A binder at this site on the EthD family reductase from Cobetia crustatorum must cover nonpolar side chains on helix and strand while accommodating an acidic side chain and exposed backbone groups.

Target sequence: MIKVNVLYPNGPQATFDFDYYRNTHLPLVAELLGDALQDKHVEMGLDASPGGEKAPYIAIGSLYFATVEAFHASLGPHAEQLMADVINFTNTQPSFQVSELL

Starting nanobody: QVQLVESGGGLVQAGGSLRLSCVVSGSIDNALYMGWYRQAPGKQRELVAAILAGVPPLYVDSVKGRFTISKDNAKKTVYLQMNSLKPEDTADYFCNLLLRGKKGLRVWGQGTQVTVSS

The predicted pose of the binder on its target:
């Protein structure tokens, strides 16, 4: 099983609409990616690091797939549409990390 | 208005190579999505390759190992290196950018024709 983290960087000007992400964006992801998407959620960054530092990410989206191949095949046809929705919930530039669950 | 100009298409024999360029009139530093698409006569436009931040580029299965998408922010250019070309790769090739902003969020070029003869 693999996890795709969508990382939304924190900053003085960073904004993120969690209600839109939860109620509109993630449902759109699930609709377009279909059965390839095994689970999804969003995490809100907390300024609760041991050293008191601000959270490096204002938000982290988490998407789960059986394989990297399933992720690429399901995302490819819909990637442009999904990235176009980003401006509706954040002014940040997302980045991605693909990881294997051990 | 941001504009895209594709170039590098042409006639090539099977097994040959071409490098497509997509020159952008504005900055690509904050592009949300950069993609190459192709459309053969009578067919729907299909994704070939795409760049999203922070992941390896996406490729459709039919071009994996043969095509490479890349970018050069300083030159405001997106490239598609096409190796081991097949007649099935014959199509009009289009560059697409998704830029952060209210105008010109999604921008397409005019296309460049690639013809692969056997």
């Amino acid at each position: 099983m693999i996890k795709v983290n969508v990382l939304y960087p924190n900053g003085p000007q960073a904004t993120f609409d969690f209600d839109y992400y939860r109620n509109t964006h993630l449902p759109l992801v699930a609709e377009l990616l279909g059965d390839a998407l095994q689970d999804k959620h969003v995490e809100m960054g907390l300024d609760a690091s041991p050293g008191g530092e601000k959270a490096p990410y204002i938000a982290i989206g988490s998407l789960y797939f059986a394989t990297v191949e399933a992720f690429h095949a399901s995302l490819g046809p819909h990637a442009e549409q999904l990235m176009a929705d980003v401006i509706n919930f954040t002014n940040t530039q997302p980045s991605f990390q693909v990881s294997e669950l051990l | 208005q941001v504009q895209l100009v594709e170039s590098g298409g042409g006639l090539v024999q099977a097994g040959g190579s071409l490098r497509l360029s997509c020159v952008v009139s504005g900055s690509i530093d904050n592009a949300l999505y950069m993609g190459w698409y192709r459309q053969a006569p009578g067919k729907q436009r299909e994704l070939v390759a795409a760049i999203l931040a922070g992941v390896p580029p996406l490729y459709v299965d039919s071009v994996k190992g043969r095509f490479t998408i890349s970018k050069d922010n300083a030159k405001k250019t997106v490239y598609l290196q096409m190796n081991s070309l097949k007649p099935e790769d014959t199509a009009d090739y289009f560059c697409n950018l998704l830029l952060r902003g209210k105008k010109g969020l999604r921008v397409w070029g005019q296309g460049t024709q690639v013809t692969v003869s056997s």

All structures and outcomes here are computed, and none has been checked by experiment. Numbering is sequential along each chain rather than by an antibody scheme. Each candidate carries mutations to the incumbent, the best binder so far.

The first candidate is L52I+R106K. Binder Leu52, in CDR2, rests against target Met83 and Phe96, while Arg106, in CDR3, forms a salt bridge with target Glu80. The binder bearing this pair is predicted to engage the target less tightly than the incumbent does. Ile52 keeps both partners and adds target Ala79, and Lys106 keeps the bridge but not the accompanying packing. Binder Tyr33 and Leu47 lose target Met83 and Gly76, respectively, suggesting a looser fit nearby.

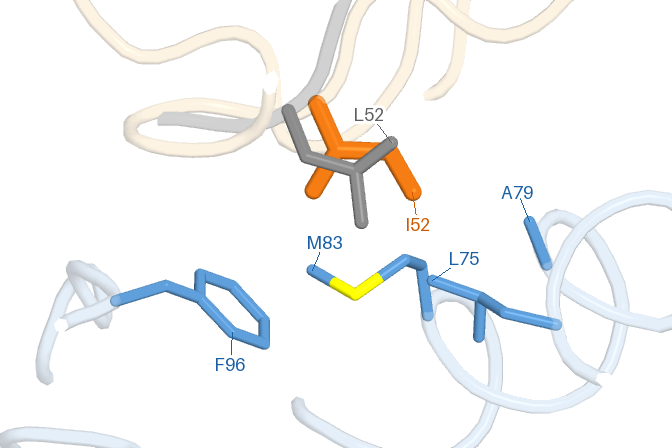
L52I beside target Ala79, Met83 and Phe96, with the old side chain gray, the new one orange and target residues blue. Dashes in these pictures mark polar contacts in a single prediction; some don't hold up in repeat predictions, and the text doesn't count them.

G54Q adds a side chain where CDR2 grazes target Ser95 and Phe96. According to the structural model, it greatly decreases binding. No reliable complex emerges; the loop may need glycine's small size or flexibility.

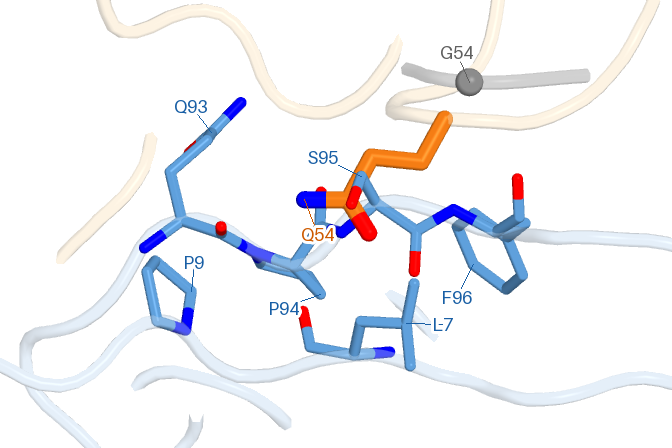
G54Q overlaid on the earlier pose, near target Gln93 through Phe96.

L105V shortens a CDR3 side chain that lies against target Ile87. Predicted binding deteriorates sharply. The binder cannot be placed with confidence, perhaps because valine fits less well against Ile87.

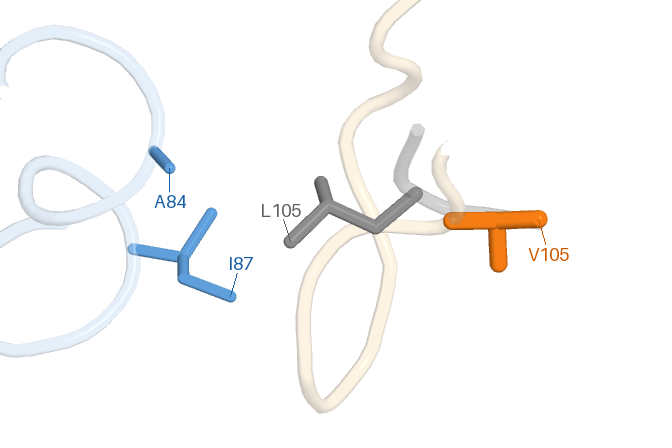
L105V with target Ala84 and Ile87.

L98F+R106E enlarges a CDR3 leucine contacting target Met83 and Ala84 and reverses the charge facing target Glu80. This binder is expected to engage far less tightly than the incumbent. Its pose is unresolved, and either crowding or repulsion between glutamates could be responsible.

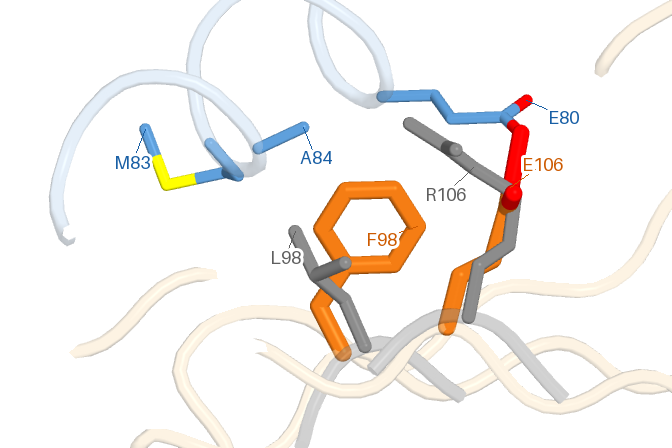
L98F+R106E with target Glu80, Met83 and Ala84.

Y33L+L105F replaces the CDR1 ring covering target Ala79, Glu80 and Met83, along with the leucine beside target Ile87. In the model, the pair strongly decreases binding. No dependable structure is available to distinguish the loss of one ring from the addition of another.

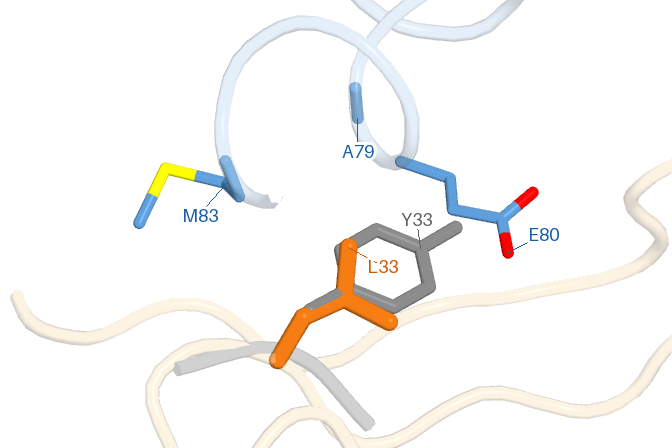
Y33L with target Ala79, Glu80 and Met83.

Y33F+R100Q removes only the hydroxyl from that ring and replaces a CDR3 arginine that touches target Ile87 and Asn91 and hydrogen-bonds to the backbone of target Thr90 and Thr92. Predicted binding improves, and this candidate becomes the incumbent. Phe33 retains the ring's contacts, while Gln100 keeps the hydrogen bonds and Asn91 but gives up Ile87. The hydroxyl and the charge appear dispensable, although the contacts do not explain the gain or assign it to either mutation.

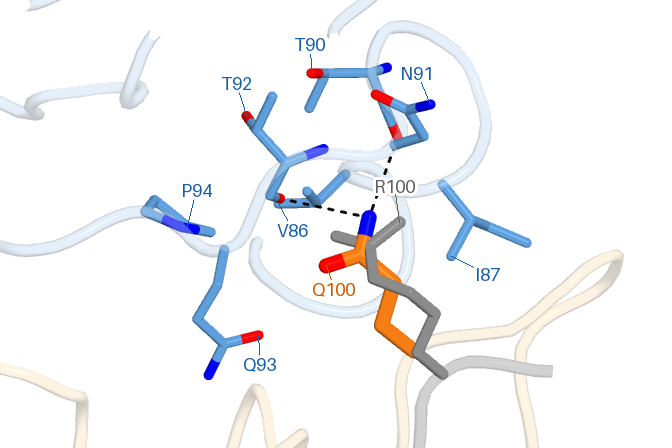
R100Q with target Ile87, Thr90, Asn91 and Thr92.

L58T alters the CDR2 leucine seated on target His72 and Leu75. The resulting binder is predicted to engage much less tightly than the incumbent. It has no well-defined pose, possibly because a short, polar side chain covers this helical patch poorly.

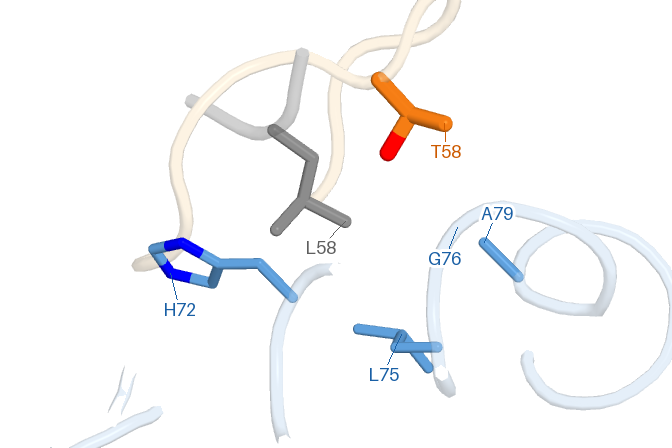
L58T with target His72, Leu75 and Gly76.

V55T introduces a hydroxyl where CDR2 meets target Phe96. According to the model, binding is essentially unaffected, and the incumbent stays. Thr55 still contacts Phe96, probably because threonine resembles valine in shape.

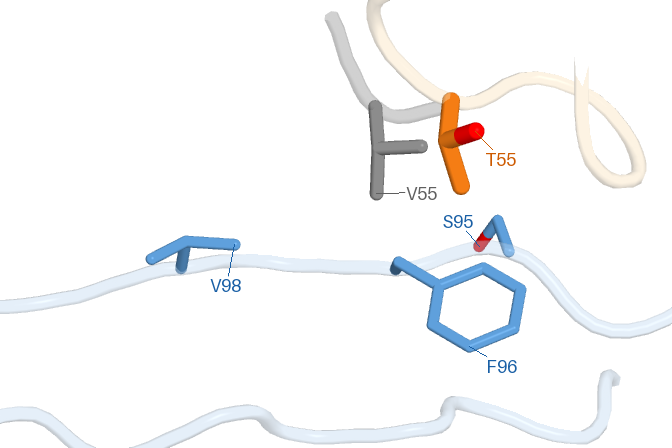
V55T with target Ser95, Phe96 and Val98.

L52F+G104D enlarges the leucine against target Met83 and Phe96 and puts a charge on a CDR3 position that skims target Ile87. Computed binding deteriorates markedly. With no trustworthy pose, crowding by the ring and a poorly accommodated aspartate both remain possible causes.

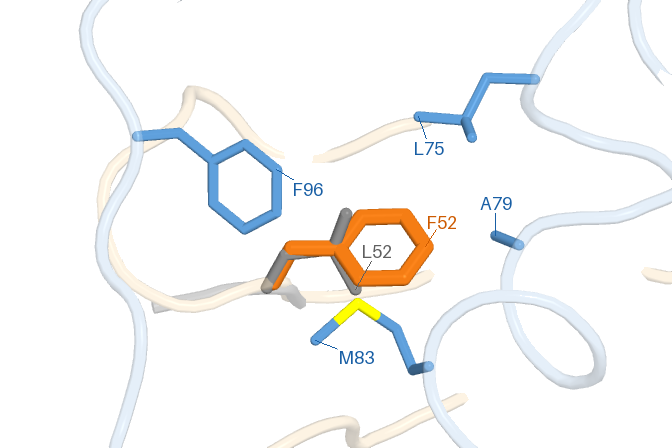
L52F overlaid on the earlier pose, near target Met83 and Phe96.

A53G+V55S changes two CDR2 residues at target Phe96: Ala53 shares a backbone hydrogen bond with it, and Val55 leans against it. The binder bearing both is predicted to engage more tightly than the incumbent and replaces it. Gly53 loses its bond, but Ser55 bonds to the Phe96 backbone and binder Gly54 to that of target Pro94. This rearrangement may outweigh binder Leu32's lost contacts with target Met83 and Pro94.

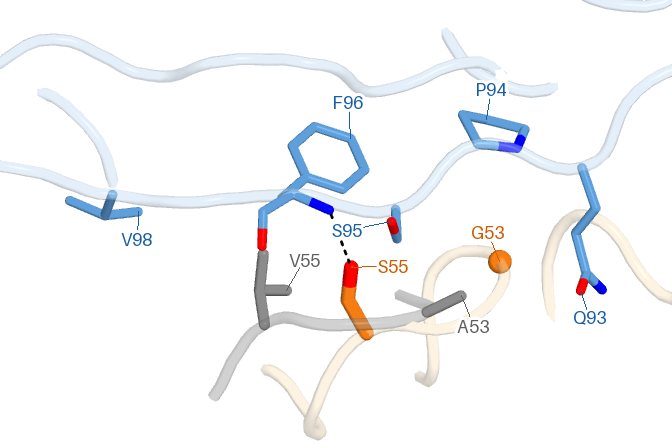
A53G+V55S with target Pro94, Ser95 and Phe96.

R106Y replaces the arginine that pairs with target Glu80. The model indicates decreased binding. Tyr106 hardly reaches Glu80, and new hydrogen bonds to that residue from binder Tyr37 and Asn96 apparently fail to make up for the salt bridge.

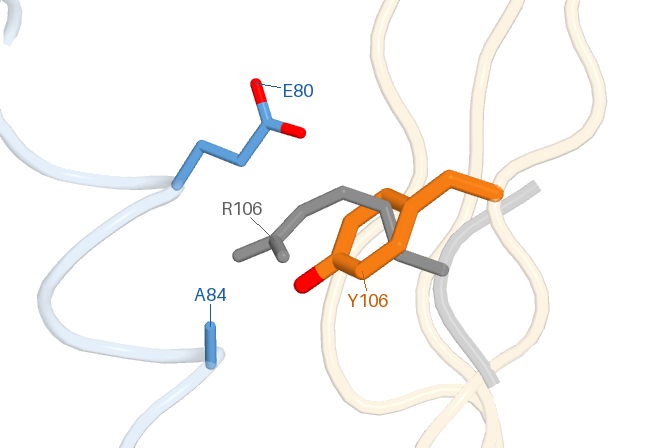
R106Y with target Glu80 and Ala84.

G54A+L58A changes the glycine bonded to target Pro94 and a leucine that now only brushes target Leu75. Predicted binding deteriorates severely. Ala54 keeps the bond and adds contact with target Gln93, whereas Ala58 has no lasting contact and binder Leu98 loses target Glu80. Reduced loop flexibility or lost nonpolar bulk could contribute.

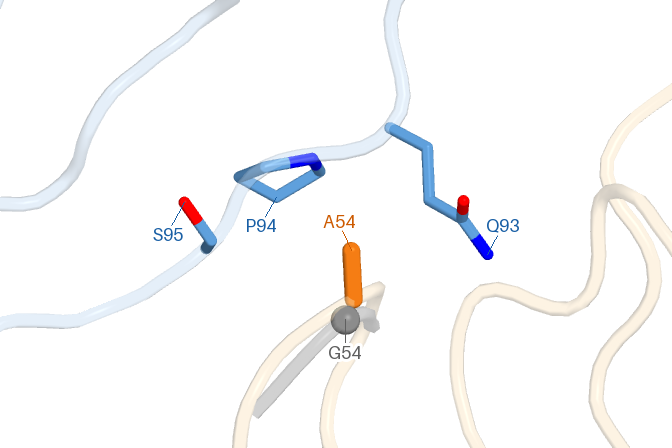
G54A with target Gln93, Pro94 and Ser95.

F33W+L58D enlarges the ring over target Ala79, Glu80 and Met83 and makes the residue near target Leu75 acidic. This binder is expected to engage far less tightly than the incumbent. No credible complex results, which may reflect excess bulk, a charge beside nonpolar surface, or both.

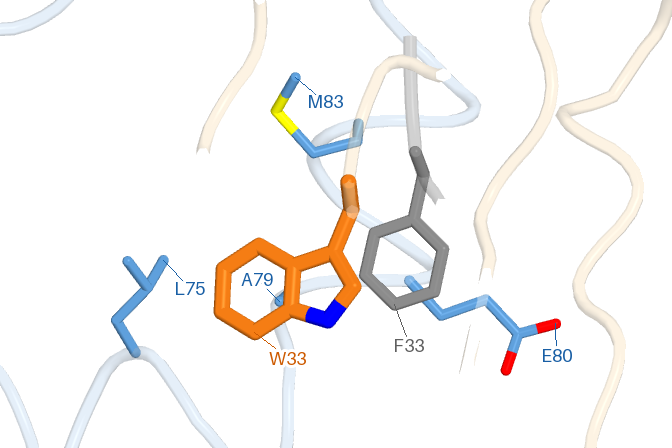
F33W with target Ala79, Glu80 and Met83.

P56L replaces a CDR2 proline that has no persistent target contact. According to the model, it greatly increases binding, and the mutation is carried forward. Leu56 reaches target Phe71 and Phe96, while binder Leu32 and Leu58 regain target Pro94 and His72, respectively. The hydrogen bonds from binder Gly54 and Ser55 disappear, so the added nonpolar burial seems to be worth more than they are.

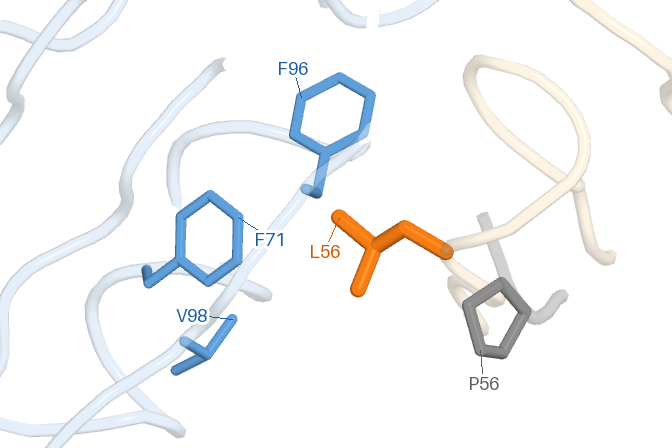
P56L with target Phe71, Phe96 and Val98.

L58P replaces a leucine now spanning target His72, Leu75 and Gly76. The binder is predicted to engage less tightly than the incumbent. Pro58 makes only glancing contact, and binder Leu56 loses target Phe71. The hydrogen bonds from binder Gly54 and Ser55 return, again suggesting that packing matters more here.

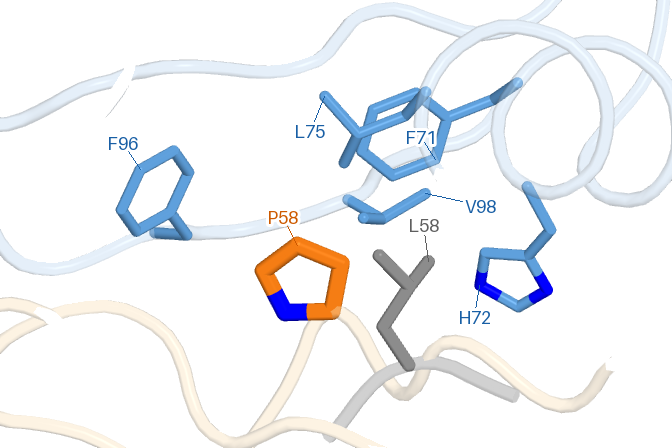
L58P near target Phe71, His72 and Leu75, with the old binder overlaid on the new pose.

S55T+L98Q changes a serine lightly touching target Ser95 and Phe96 and the leucine on target Met83 and Ala84. In the model, the pair decreases binding. Thr55 remains peripheral, while Gln98 hydrogen-bonds to the backbone of target Glu80 and Ala84 but loses Met83. Polar bonds may be a poor exchange for that packing, though neither mutation is tested alone.

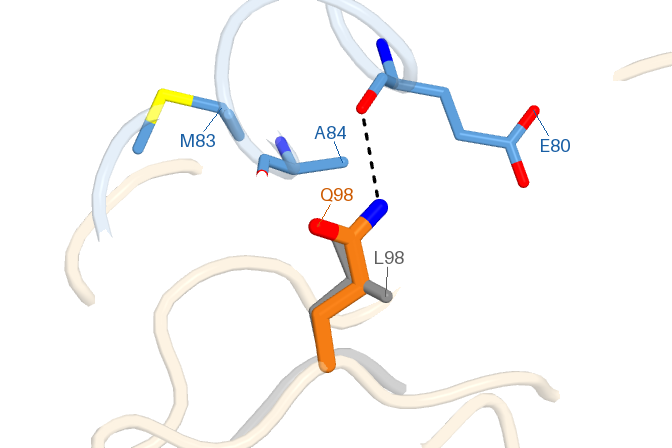
L98Q with target Glu80, Met83 and Ala84.

L32M+N96T alters the CDR1 leucine against target Val86 and Pro94 and a CDR3 asparagine at the fringe of target Glu80. Computed binding deteriorates steeply. Met32 keeps both partners and adds target Met83 and Gln93, and binder Thr96 stays marginal, so the contacts do not account for the loss.

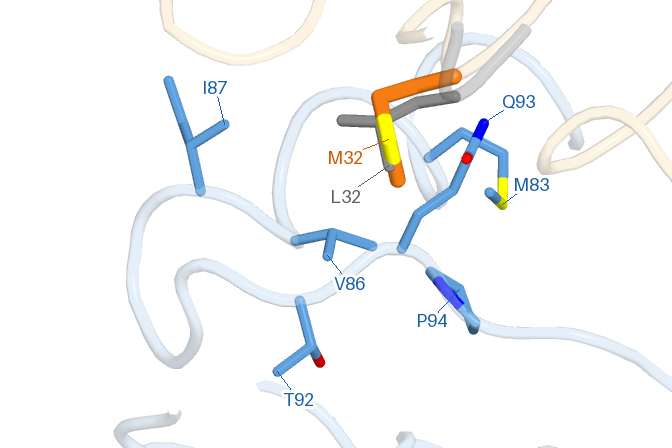
L32M with target Met83, Val86, Gln93 and Pro94.

L56S+L58N substitutes polar residues for the leucines covering target Phe71, Phe96, His72, Leu75 and Gly76. This binder is predicted to engage much less tightly than the incumbent. Its placement is uncertain, plausibly because CDR2 loses much of its nonpolar face.

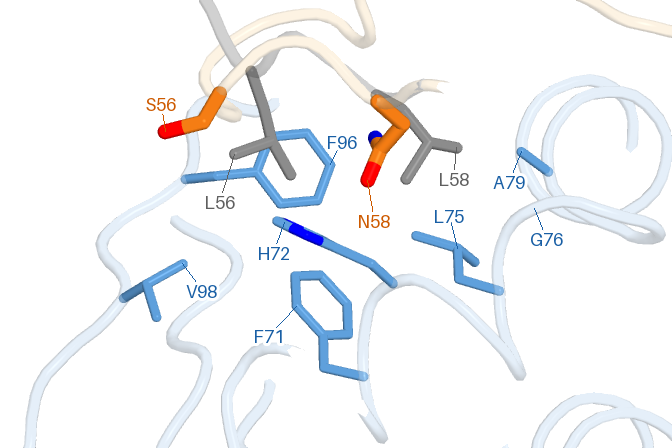
L56S+L58N overlaid on the earlier pose, near target Phe71, His72, Leu75 and Phe96.

L32I+L52S changes the leucine on target Val86 and Pro94 and the one on target Ala79, Met83 and Phe96. According to the model, the pair greatly decreases binding. No convincing pose is found; altered branching in CDR1 or lost packing in CDR2 could be the cause.

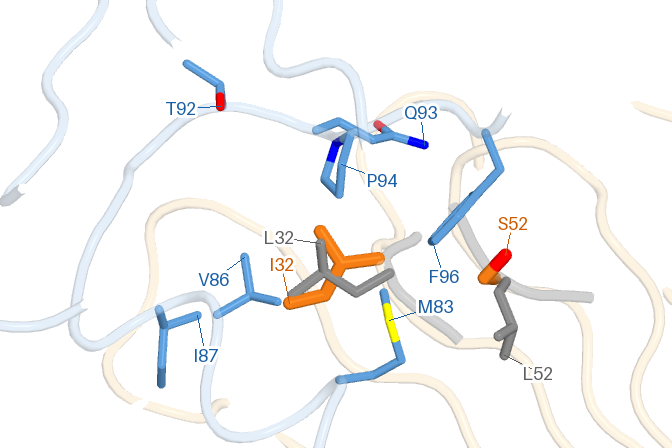
L32I+L52S with target Met83, Val86, Pro94 and Phe96.

The best design overall carries Y33F+A53G+V55S+P56L+R100Q. Its interface is modelled with confidence, and its predicted binding is far better than that of the starting nanobody.

Final sequence: QVQLVESGGGLVQAGGSLRLSCVVSGSIDNALFMGWYRQAPGKQRELVAAILGGSLPLYVDSVKGRFTISKDNAKKTVYLQMNSLKPEDTADYFCNLLLQGKKGLRVWGQGTQVTVSS

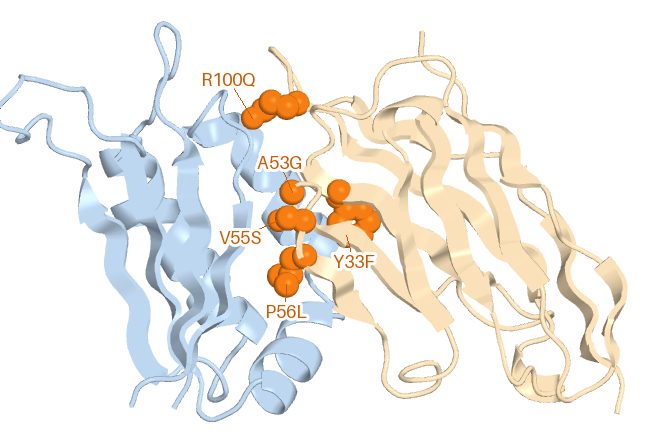
The final complex, with the target pale blue, the binder pale orange and the side chains that differ from the start as orange spheres.

For this target, the predictions favor a leucine-rich binding face. Binder Leu52, Leu56 and Leu58 cover the surface around target Phe71, Leu75 and Phe96, with Leu56 providing the clearest single gain. Binder Phe33 and Leu98 meet the helix around target Met83, and binder Leu32 covers target Val86 and Pro94. The favored polar contacts join binder Arg106 to target Glu80, binder Gln100 to the backbone of target Thr90 and Thr92, and the backbone of binder Ala31 to target Gln93.

The predictions also favor keeping binder Gly54 and Leu105, while position 55 tolerates small polar residues. They argue against shorter or polar side chains at binder position 58 and against losing the salt bridge. Larger aromatics at binder positions 33, 52 and 98 also look unfavorable, though that evidence comes only from paired mutations. Extra hydrogen bonds do not reliably compensate for lost nonpolar packing.